# Antibody variants against an XRE family regulator

The target is an XRE family transcriptional regulator from Bacillota. Its binding site spans helices, a connecting loop and the C-terminal tail.

Target sequence: MKAEYKNLYEKFGLNVVYYRKRKKLTQLQLAELADIDRSHISAIELGNVGVSFDVIFKLCEVLDIKPKDLFDFRD

Starting antibody Fv: VH: QVELVQSGAEVKKPGESLKISCKGSGYNFLAYFLGWVRQAPGKGLEWMGEIFPYVGGAEYSPSFQGQVTISADKSISTAYLQWSSLKASDTAMYYCARPENFDSTLDYWGQGTLVTVSS VL: DIALTQPASVSGSPGQSITISCTGTSSDGIDIDDVSWYQQHPGKAPKLMIYEASKRASGVSNRFSGSKSGNTASLTISGLQAEDEADYYCSSVDKSTNGGVFGGGTKLTVL

A model of the two together, with the target as the first chain:
């Protein structure tokens, strides 16, 4: 992950937090549904790791959202 | 270190408006839910609602829906609890509190704001 | 309808163990696996003691332990000391709203 993009990764992660909580899921429950380690979910939400398209699409399926929702960055 | 600092005690009359504050520091204010908890004198703790400052928009306990407004100002890392018209029954201690790691635990608490509403 | 029921008060003598219960009114409405316990001394903000039913918060004495069985969470305080005299609240999540819920509180008196 490039340091110049850290802010963008953080905004993506905050959208994951929001939609996960809207679905009433813990990090562990989301991890189980998405077949991803809970520590990986935590790192995504904190903006500490890059996210592959496969993971993005899986998160969108589980959270019942569109990819554009995760990229709806706010100031 | 994570710190939640609340505005000072208030003495108000019924019908007056009030806005109390909770300033968060030592962490990314946008990234954590921040909740409000009420405690009437001699009574237990009551969860009122919460806000996620990055998105905005508050969620409320059914008991407090329509009774108060929860908001945040991201530019100064501050959340608010607001009444348009206070009642004597609003006399209570009000705490803001923040979870660790996005779960429902309330790991960090403000010092409390005592609101006294009397004629 | 969602509630967490606690006894109004419990008491014990120094050195004894005591247990405070926290029972959900509906097993489908409350996440008993995500129960937290808070200690509150008079005039002070609550302090998180136990989270996820059985995990101790940082800096909390090992005299405090949490457990769960069925729809009931329990806080046990062993080696009771005078400073343990306080109000204790359990808390969890209302699954329908994803909002917090507190029990009614238990006053612990150390005789």
């Amino acid at each position: 992950m490039k340091a110049e993009y850290k802010n963008l990764y953080e905004k993506f992660g905050l959208n994951v937090v929001y939609y996960r909580k809207r679905k009433k899921l813990t990090q562990l429950q989301l991890a189980e549904l998405a077949d991803i380690d809970r520590s990986h979910i935590s790192a995504i939400e904190l903006g500490n790791v890059g996210v592959s398209f496969d993971v993005i699409f899986k998160l969108c399926e589980v959270l019942d959202i569109k990819p554009k929702d995760l990229f709806d960055f706010r100031d | 270190q994570v710190e939640l600092v609340q505005s000072g005690a208030e003495v108000k009359k019924p019908g007056e408006s009030l806005k109390i504050s909770c300033k968060g520091s030592g962490y990314n204010f946008l990234a954590y839910f921040l909740g409000w908890v009420r405690q009437a004198p001699g009574k237990g703790l009551e969860w009122m609602g919460e806000i996620f400052p990055y998105v905005g928009g508050a969620e409320y306990s059914p008991s407090f829906q329509g009774q108060v407004t929860i908001s945040a100002d991201k530019s100064i890392s501050t959340a608010y609890l607001q009444w348009s018209s206070l009642k004597a029954s609003d006399t209570a201690m009000y705490y803001c509190a923040r979870p660790e790691n996005f779960d429902s635990t309330l790991d960090y608490w403000g010092q409390g704001t005592l609101v006294t509403v009397s004629s | 309808d969602i509630a967490l029921t606690q006894p109004a008060s419990v008491s014990g003598s120094p050195g004894q163990s005591i247990t405070i219960s926290c029972t959900g009114t509906s097993s489908d409405g409350i996440d008993i696996d995500d129960v937290s316990w808070y200690q509150q001394h008079p005039g002070k903000a609550p302090k998180l003691m136990i989270y996820e039913a059985s995990k101790r918060a940082s800096g909390v004495s090992n005299r405090f332990s949490g457990s769960k069985s069925g729809n009931t969470a329990s806080l046990t305080i062993s080696g009771l000391q005078a400073e343990d005299e306080a109000d204790y609240y359990c808390s969890s999540v209302d699954k329908s709203t994803n909002g917090g819920v507190f029990g009614g509180g238990t006053k612990l008196t150390v005789l």

All structures and binding outcomes here are predictions, not measurements. Numbering is sequential along each chain, rather than by an antibody scheme. Binder residues are marked heavy or light. Each variant is built on the current lead, initially the starting design, and its replacements carry forward only if it takes the lead.

## 1. Heavy 55, light 96 and 98

Q: What happens with phenylalanine in place of heavy Val55, tyrosine in place of light Ser96 and glutamine in place of light Asn98?

A: The variant ranks worse than the start. Originally, heavy Val55 rests against target Tyr18 and Arg74, while light Ser96 and Asn98 hydrogen-bond to target Lys24 and Lys21, respectively. The variant cannot be placed reliably, so the cause is unclear.

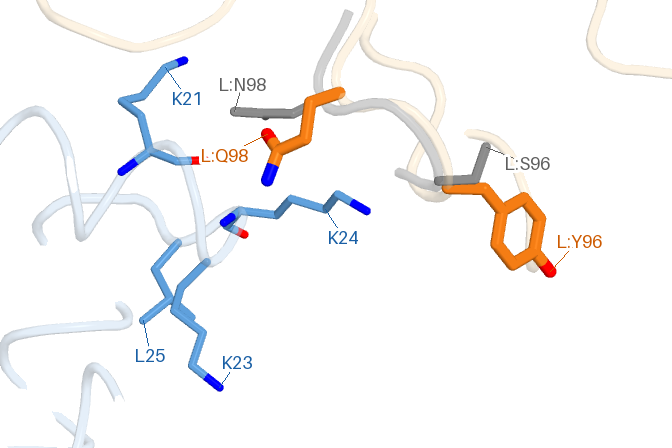
Light Gln98 and Tyr96 are overlaid on the earlier pose near target Lys21 and Lys24, with old side chains gray, new ones orange and target residues blue. Throughout, dashed lines are the polar contacts of just the one model drawn; the description keeps to bonds found in a majority of the models.

## 2. Heavy 30 and 52, light 96

Q: What about lysine in place of heavy Leu30, aspartate in place of heavy Phe52 and lysine in place of light Ser96?

A: This scores far below the start, and its binding geometry is uncertain. Heavy Phe52 normally covers target Leu14, Val17 and Tyr18, with heavy Leu30 grazing the same leucine. Bringing charges to this greasy patch may be costly.

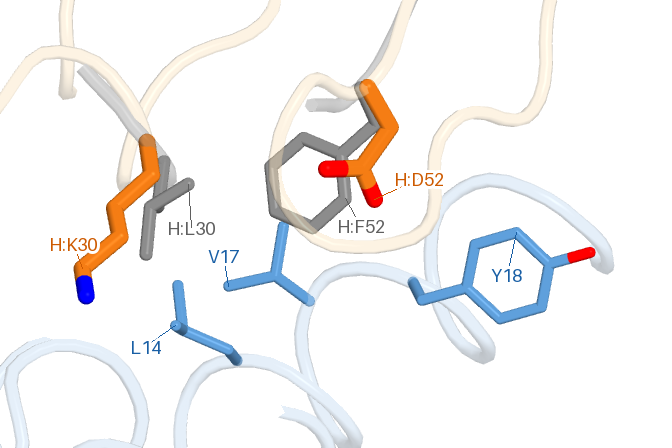
Heavy Asp52 and Lys30 are overlaid on the earlier pose beside target Leu14, Val17 and Tyr18.

## 3. Heavy 55 and 102

Q: How do asparagine in place of heavy Val55 and tyrosine in place of heavy Phe102 fare?

A: The variant ranks far better and becomes the current lead. Heavy Asn55 keeps the packing against target Tyr18 and Arg74, adding a backbone hydrogen bond to the latter. The ring at heavy 102 moves from target Val17 to Gln27. As the pose shifts, heavy Glu50 gains a salt bridge to target Lys24 and heavy Phe52 leaves target Leu14. The new polar contacts may explain the gain, but neither replacement is isolated.

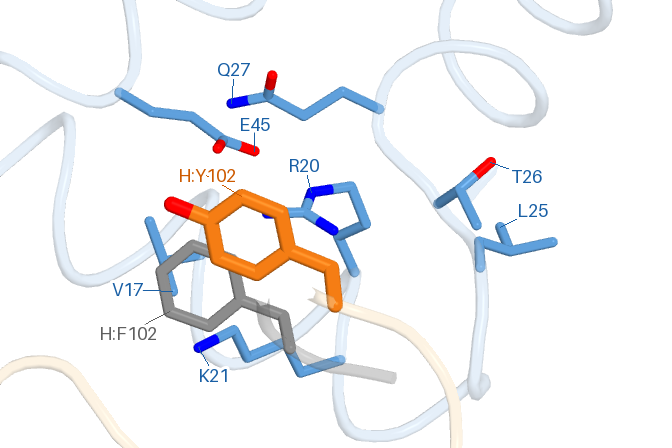
Heavy Tyr102 appears with target Val17 and Gln27, the old binder overlaid on the new pose.

## 4. Heavy 102, light 34

Q: What follows from aspartate in place of heavy Tyr102 and tyrosine in place of light Asp34?

A: The pair is inferior by the score. Light Tyr34 gains a hydrogen bond to target Gln29, but heavy 102 gives up target Gln27 and finds no stable partner here. Heavy Lys74 also loses its bond to the backbone of target Asp75. The losses seem to outweigh the gain.

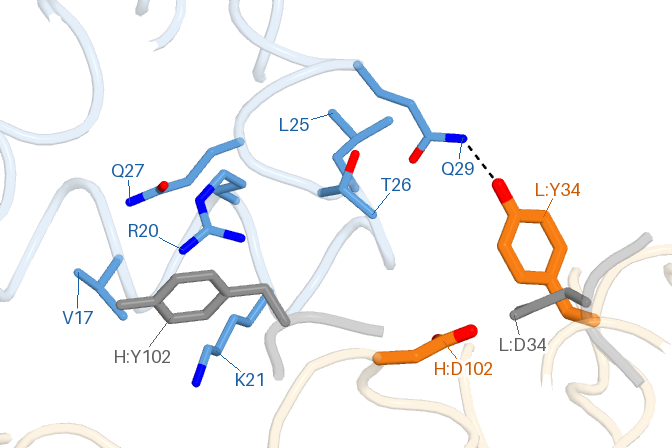
Heavy Asp102 and light Tyr34 are shown with target Arg20, Gln27 and Gln29.

## 5. Heavy 101, light 34

Q: How does tryptophan in place of heavy Asn101 do with tyrosine in place of light Asp34?

A: It ranks far worse than the current lead. Neither old residue holds the target steadily. Heavy Trp101 lies against target Val17, Glu45 and Leu46, its backbone bonding to target Arg20, and light Tyr34 meets target Thr26. These added contacts do not explain the drop.

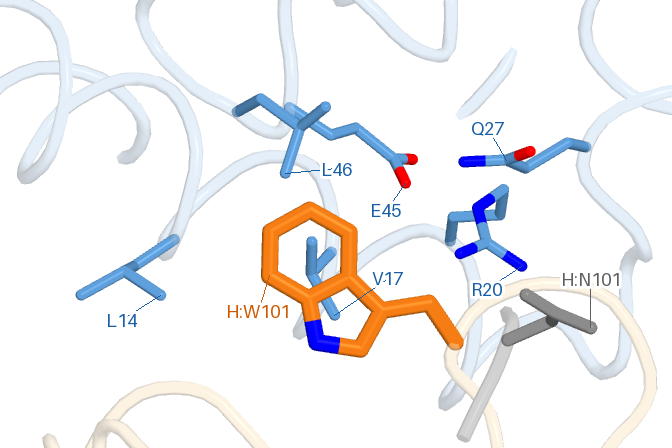
Heavy Trp101 appears with target Val17, Glu45 and Leu46, the old binder overlaid on the new pose.

## 6. Heavy 52, light 93

Q: What does tyrosine in place of both heavy Phe52 and light Val93 do?

A: The variant scores far below the current lead. Heavy 52 keeps target Tyr18 but trades packing against target Val17 for a hydrogen bond to the backbone of target Leu14. Light 93 still touches target Lys24, which loses its salt bridge to heavy Glu50. The hydroxyl may suit the nonpolar patch poorly, or the bulkier light residue may disturb the lysine.

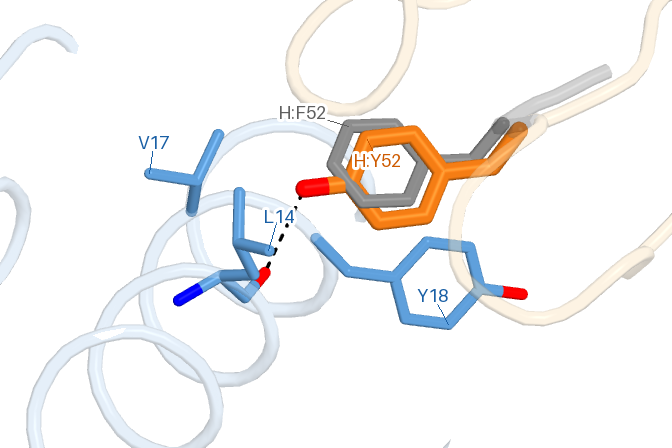
Heavy Tyr52 is shown with target Leu14, Val17 and Tyr18.

## 7. Heavy 33 and 102

Q: What comes of leucine in place of heavy Phe33 and isoleucine in place of heavy Tyr102?

A: The result is far inferior by the score, with no dependable model of the complex. In the current lead, heavy Phe33 presses against target Tyr18 and Lys21, and heavy Tyr102 against target Gln27. Smaller, branched side chains may fail to reproduce that fit.

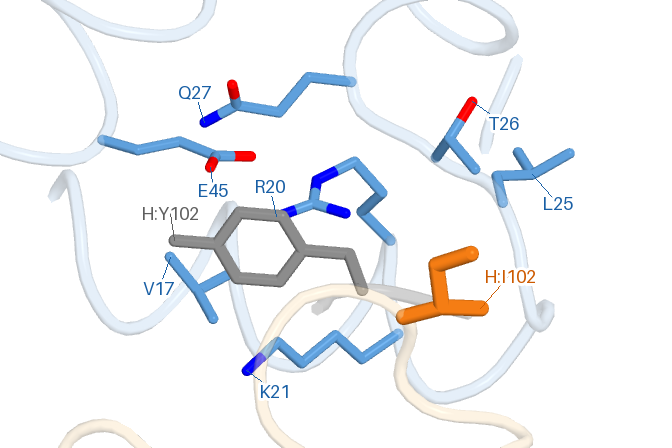
Heavy Ile102 is overlaid on the earlier pose near target Arg20, Lys21 and Gln27.

## 8. Heavy 55 and 102

Q: How do valine in place of heavy Asn55 and tryptophan in place of heavy Tyr102 compare?

A: They rank far worse. Heavy Val55 keeps the backbone bond to target Arg74 but loses the packing there, and heavy 102 returns from target Gln27 to Val17. Heavy Glu50 switches from target Lys24 to Lys21, and heavy Phe33 leaves target Tyr18. Much of variant 3's rearrangement appears undone.

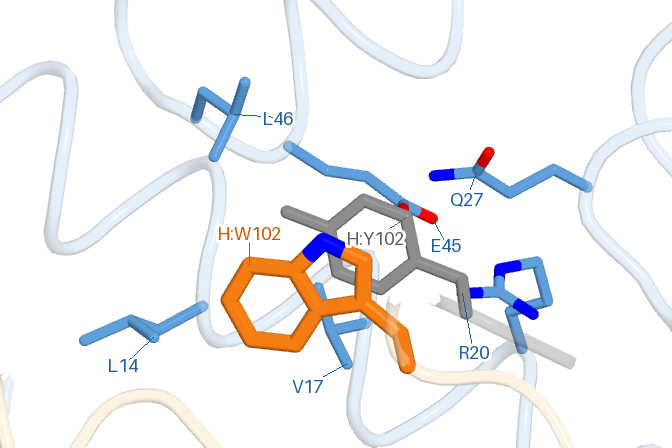
Heavy Trp102 appears with target Val17 and Gln27, the old binder overlaid on the new pose.

## 9. Heavy 99 and 102, light 34

Q: What about tyrosine in place of heavy Pro99, aspartate in place of heavy Tyr102 and tyrosine in place of light Asp34?

A: This scores far above the current lead and replaces it. Heavy Asp102 retains packing against target Gln27, bonds to that residue's backbone and forms salt bridges with target Arg20 and Arg38. Light 34, previously free, settles against target Thr26 and Gln29. The backbone of heavy 100 to 102 now hydrogen-bonds to target Arg20 and Lys21.

Only heavy Tyr99 separates this variant from variant 4, yet it merely brushes target Lys21. Its benefit is probably indirect: removing proline's rigid ring may let the CDR-H3 loop reshape and present the aspartate.

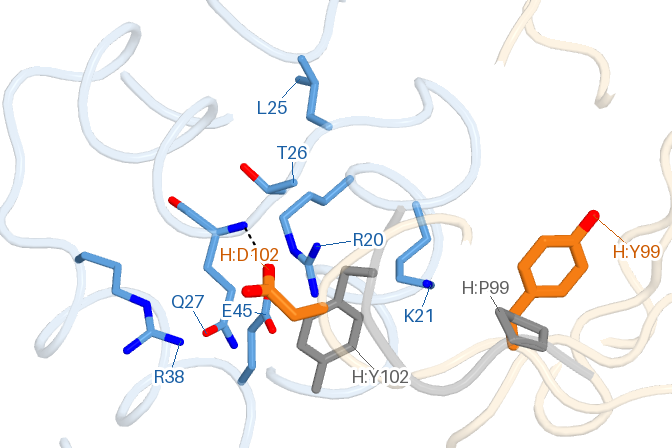
Heavy Asp102 and Tyr99 are shown with target Arg20, Lys21, Gln27 and Arg38.

## 10. Light 34 and 99

Q: What happens with aspartate in place of light Tyr34 and tyrosine in place of light Gly99?

A: The variant ranks worse. Light 34 lets go of target Thr26 and Gln29, and light 99 makes no lasting contact before or after. This suggests that the ring at light 34 is useful, although losing a flexible glycine could also matter.

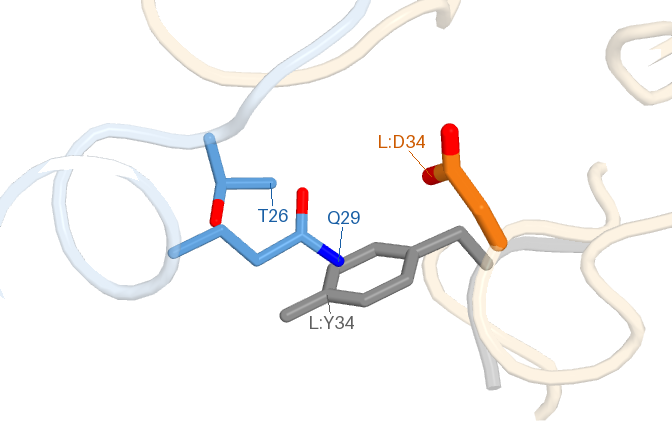
Light Asp34 is shown with target Thr26 and Gln29.

## 11. Heavy 54, light 31

Q: How do methionine in place of heavy Tyr54 and leucine in place of light Asp31 fare?

A: They score far below the current lead, leaving the pose uncertain. Heavy Tyr54 ordinarily nestles among target Lys11, Leu14 and Arg74, bonding to the arginine's backbone, while light Asp31 bonds to target Gln29. Neither new side chain can supply those hydrogen bonds, a plausible cause.

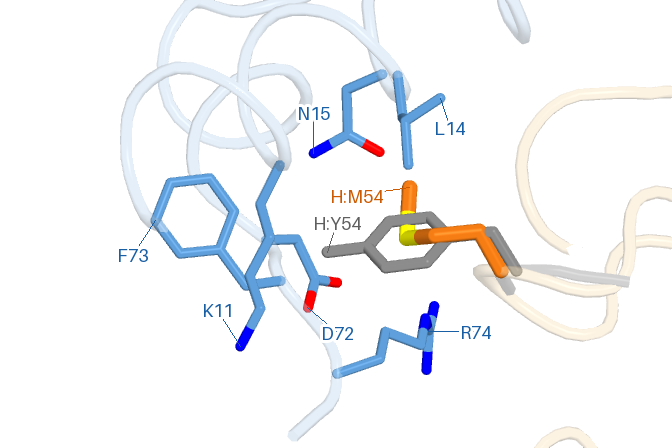
Heavy Met54 is shown with target Lys11, Leu14 and Arg74.

## 12. Heavy 59 and 102

Q: What does leucine in place of both heavy Glu59 and heavy Asp102 do?

A: It is far inferior by the score. Heavy 59 loses its salt bridge to target Arg22. Heavy 102 exchanges its network with target Arg20, Gln27 and Arg38 for simple packing against target Thr26. Removing two acids that face arginines probably weakens the charge match.

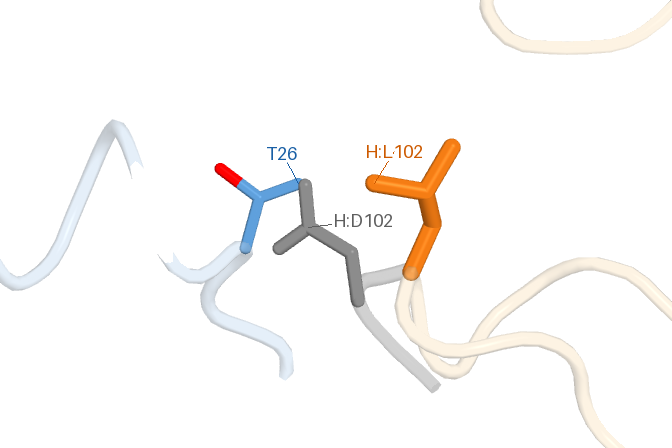
Heavy Leu102 appears with target Thr26, the old binder overlaid on the new pose.

## 13. Heavy 57 and 101

Q: What follows from aspartate in place of heavy Gly57 and glutamate in place of heavy Asn101?

A: The variant scores below the current lead. Where glycine only skims target Tyr18, heavy Asp57 hydrogen-bonds to it and pairs with target Arg22. Heavy Glu101 keeps the backbone bond to target Arg20 and adds a bond to target Gln27, but sits near target Glu45. Repulsion between these acids, or heavy Phe52 slipping off target Leu14, may outweigh the gains.

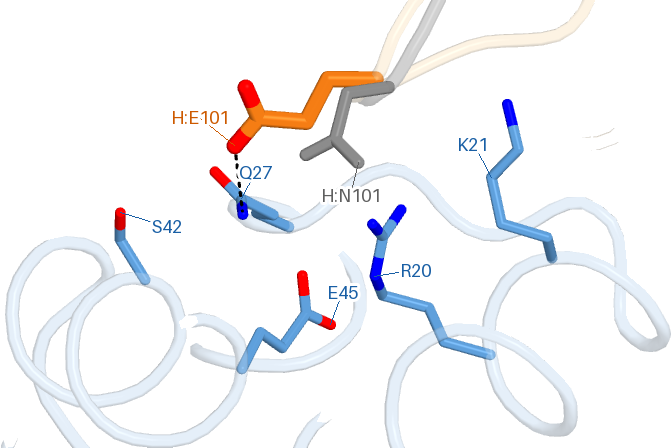
Heavy Glu101 is shown with target Arg20, Gln27 and Glu45.

## 14. Heavy 55, light 93

Q: What comes of tyrosine in place of heavy Asn55 and aspartate in place of light Val93?

A: The pair ranks far worse. Heavy Tyr55 keeps the existing contacts and adds hydrogen bonds to target Tyr19 and Arg74. Light Asp93 touches target Lys24 as valine does, without forming a salt bridge. Elsewhere, heavy Asp102 loses its bridge to target Arg20, which may contribute; the local contacts alone do not explain the fall.

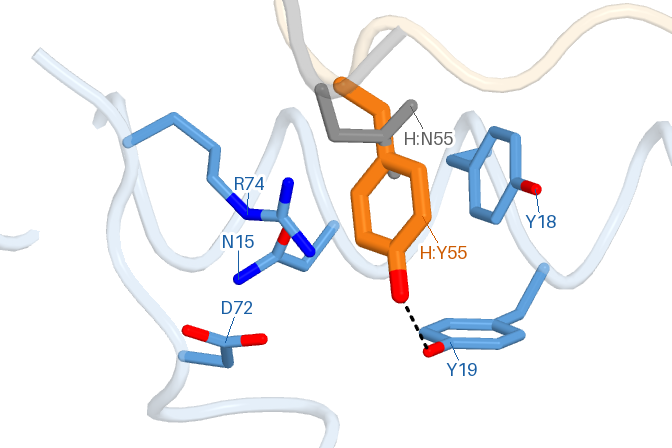
Heavy Tyr55 is shown with target Tyr18, Tyr19 and Arg74.

## 15. Heavy 101 and 104

Q: How do tyrosine in place of heavy Asn101 and glutamate in place of heavy Ser104 compare?

A: The variant is superior by the score and becomes the current lead. Heavy Tyr101 keeps the backbone bond to target Arg20, adds packing against target Val17 and hydrogen-bonds to target Glu45. Heavy Glu104 forms salt bridges with target Lys21 and Lys24, which the shorter serine scarcely reaches. Either replacement or both could offset the lost bridge between heavy Asp102 and target Arg38.

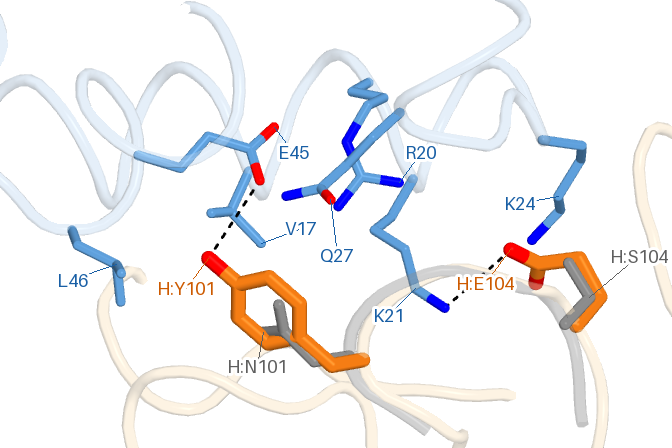
Heavy Tyr101 and Glu104 are shown with target Val17, Lys21, Lys24 and Glu45.

## 16. Heavy 101, 102 and 104

Q: What about histidine in place of both heavy Tyr101 and heavy Asp102, with threonine in place of heavy Glu104?

A: This scores far below the current lead. Heavy His101 makes only glancing contacts, heavy His102 retains just the packing against target Gln27, and heavy Thr104 has no steady partner. Losing their predecessors' salt bridges to target Arg20, Lys21 and Lys24 likely contributes.

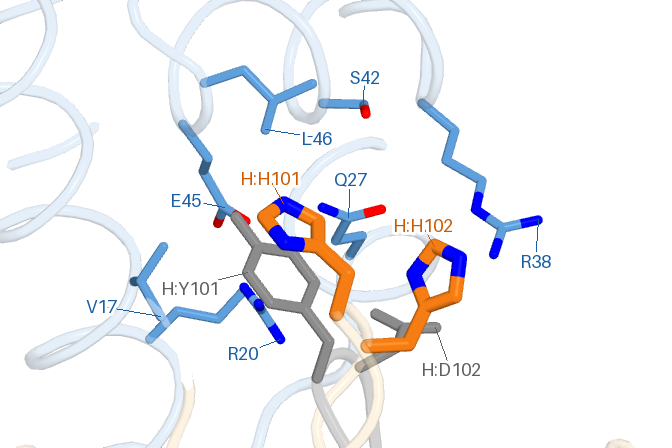
Heavy His101 and His102 are shown with target Arg20, Gln27 and Glu45.

## 17. Heavy 101 and 102

Q: What happens with aspartate in place of heavy Tyr101 and tyrosine in place of heavy Asp102?

A: The swap ranks far worse. Both residues now only graze the target: heavy 101 loses its hold on target Val17 and Glu45, and heavy 102 on target Arg20 and Gln27. The loop's composition is unchanged, so placement appears to be what matters.

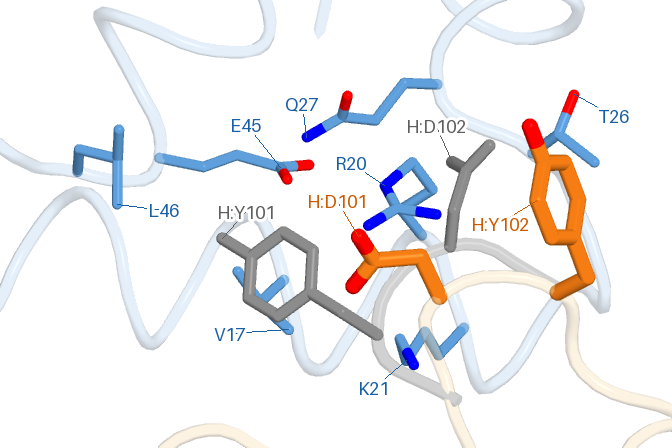
Heavy Asp101 and Tyr102 are shown with target Val17, Arg20, Gln27 and Glu45.

## The final design and what the target favors

Variant 15 is the overall best and ranks far better than the start. It carries heavy Asn55, Tyr99, Tyr101, Asp102 and Glu104, plus light Tyr34.

Final sequence: VH: QVELVQSGAEVKKPGESLKISCKGSGYNFLAYFLGWVRQAPGKGLEWMGEIFPYNGGAEYSPSFQGQVTISADKSISTAYLQWSSLKASDTAMYYCARYEYDDETLDYWGQGTLVTVSS VL: DIALTQPASVSGSPGQSITISCTGTSSDGIDIDYVSWYQQHPGKAPKLMIYEASKRASGVSNRFSGSKSGNTASLTISGLQAEDEADYYCSSVDKSTNGGVFGGGTKLTVL

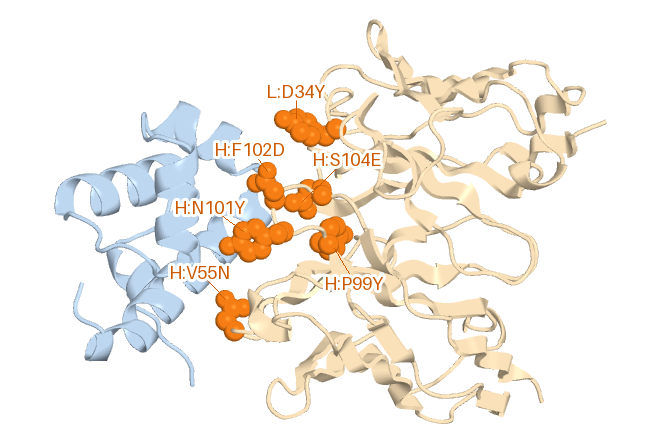
The final complex shows the target in pale blue and the binder in pale orange, with side chains that differ from the start as orange spheres.

The predictions favor aromatic cover for the helix bearing target Leu14, Val17 and Tyr18, supplied by heavy Phe33, Phe52 and Tyr54. Compact, polar heavy Asn55 sits beside target Arg74. Light Tyr34 lays a ring against target Thr26 and Gln29, and small, nonpolar light Val93 flanks target Lys24.

They also favor acids aimed at specific basic residues: heavy Asp102 at target Arg20, heavy Glu104 at target Lys21 and Lys24, and heavy Glu50 at target Lys24. The aspartate engages only with tyrosine in place of heavy Pro99, when the CDR-H3 backbone also bonds to the target. At heavy 101, tyrosine offers a ring to target Val17 and a hydroxyl to target Glu45.

Because replacements come in groups, the cautions are inferences. For better predicted binding, avoid charges on the nonpolar patch, an acid at heavy 101 near target Glu45, and removal of acids already in salt bridges. Avoid adding bulk merely to gain contacts, too: the variants with heavy Trp101 or Tyr55 gain them and still rank far worse.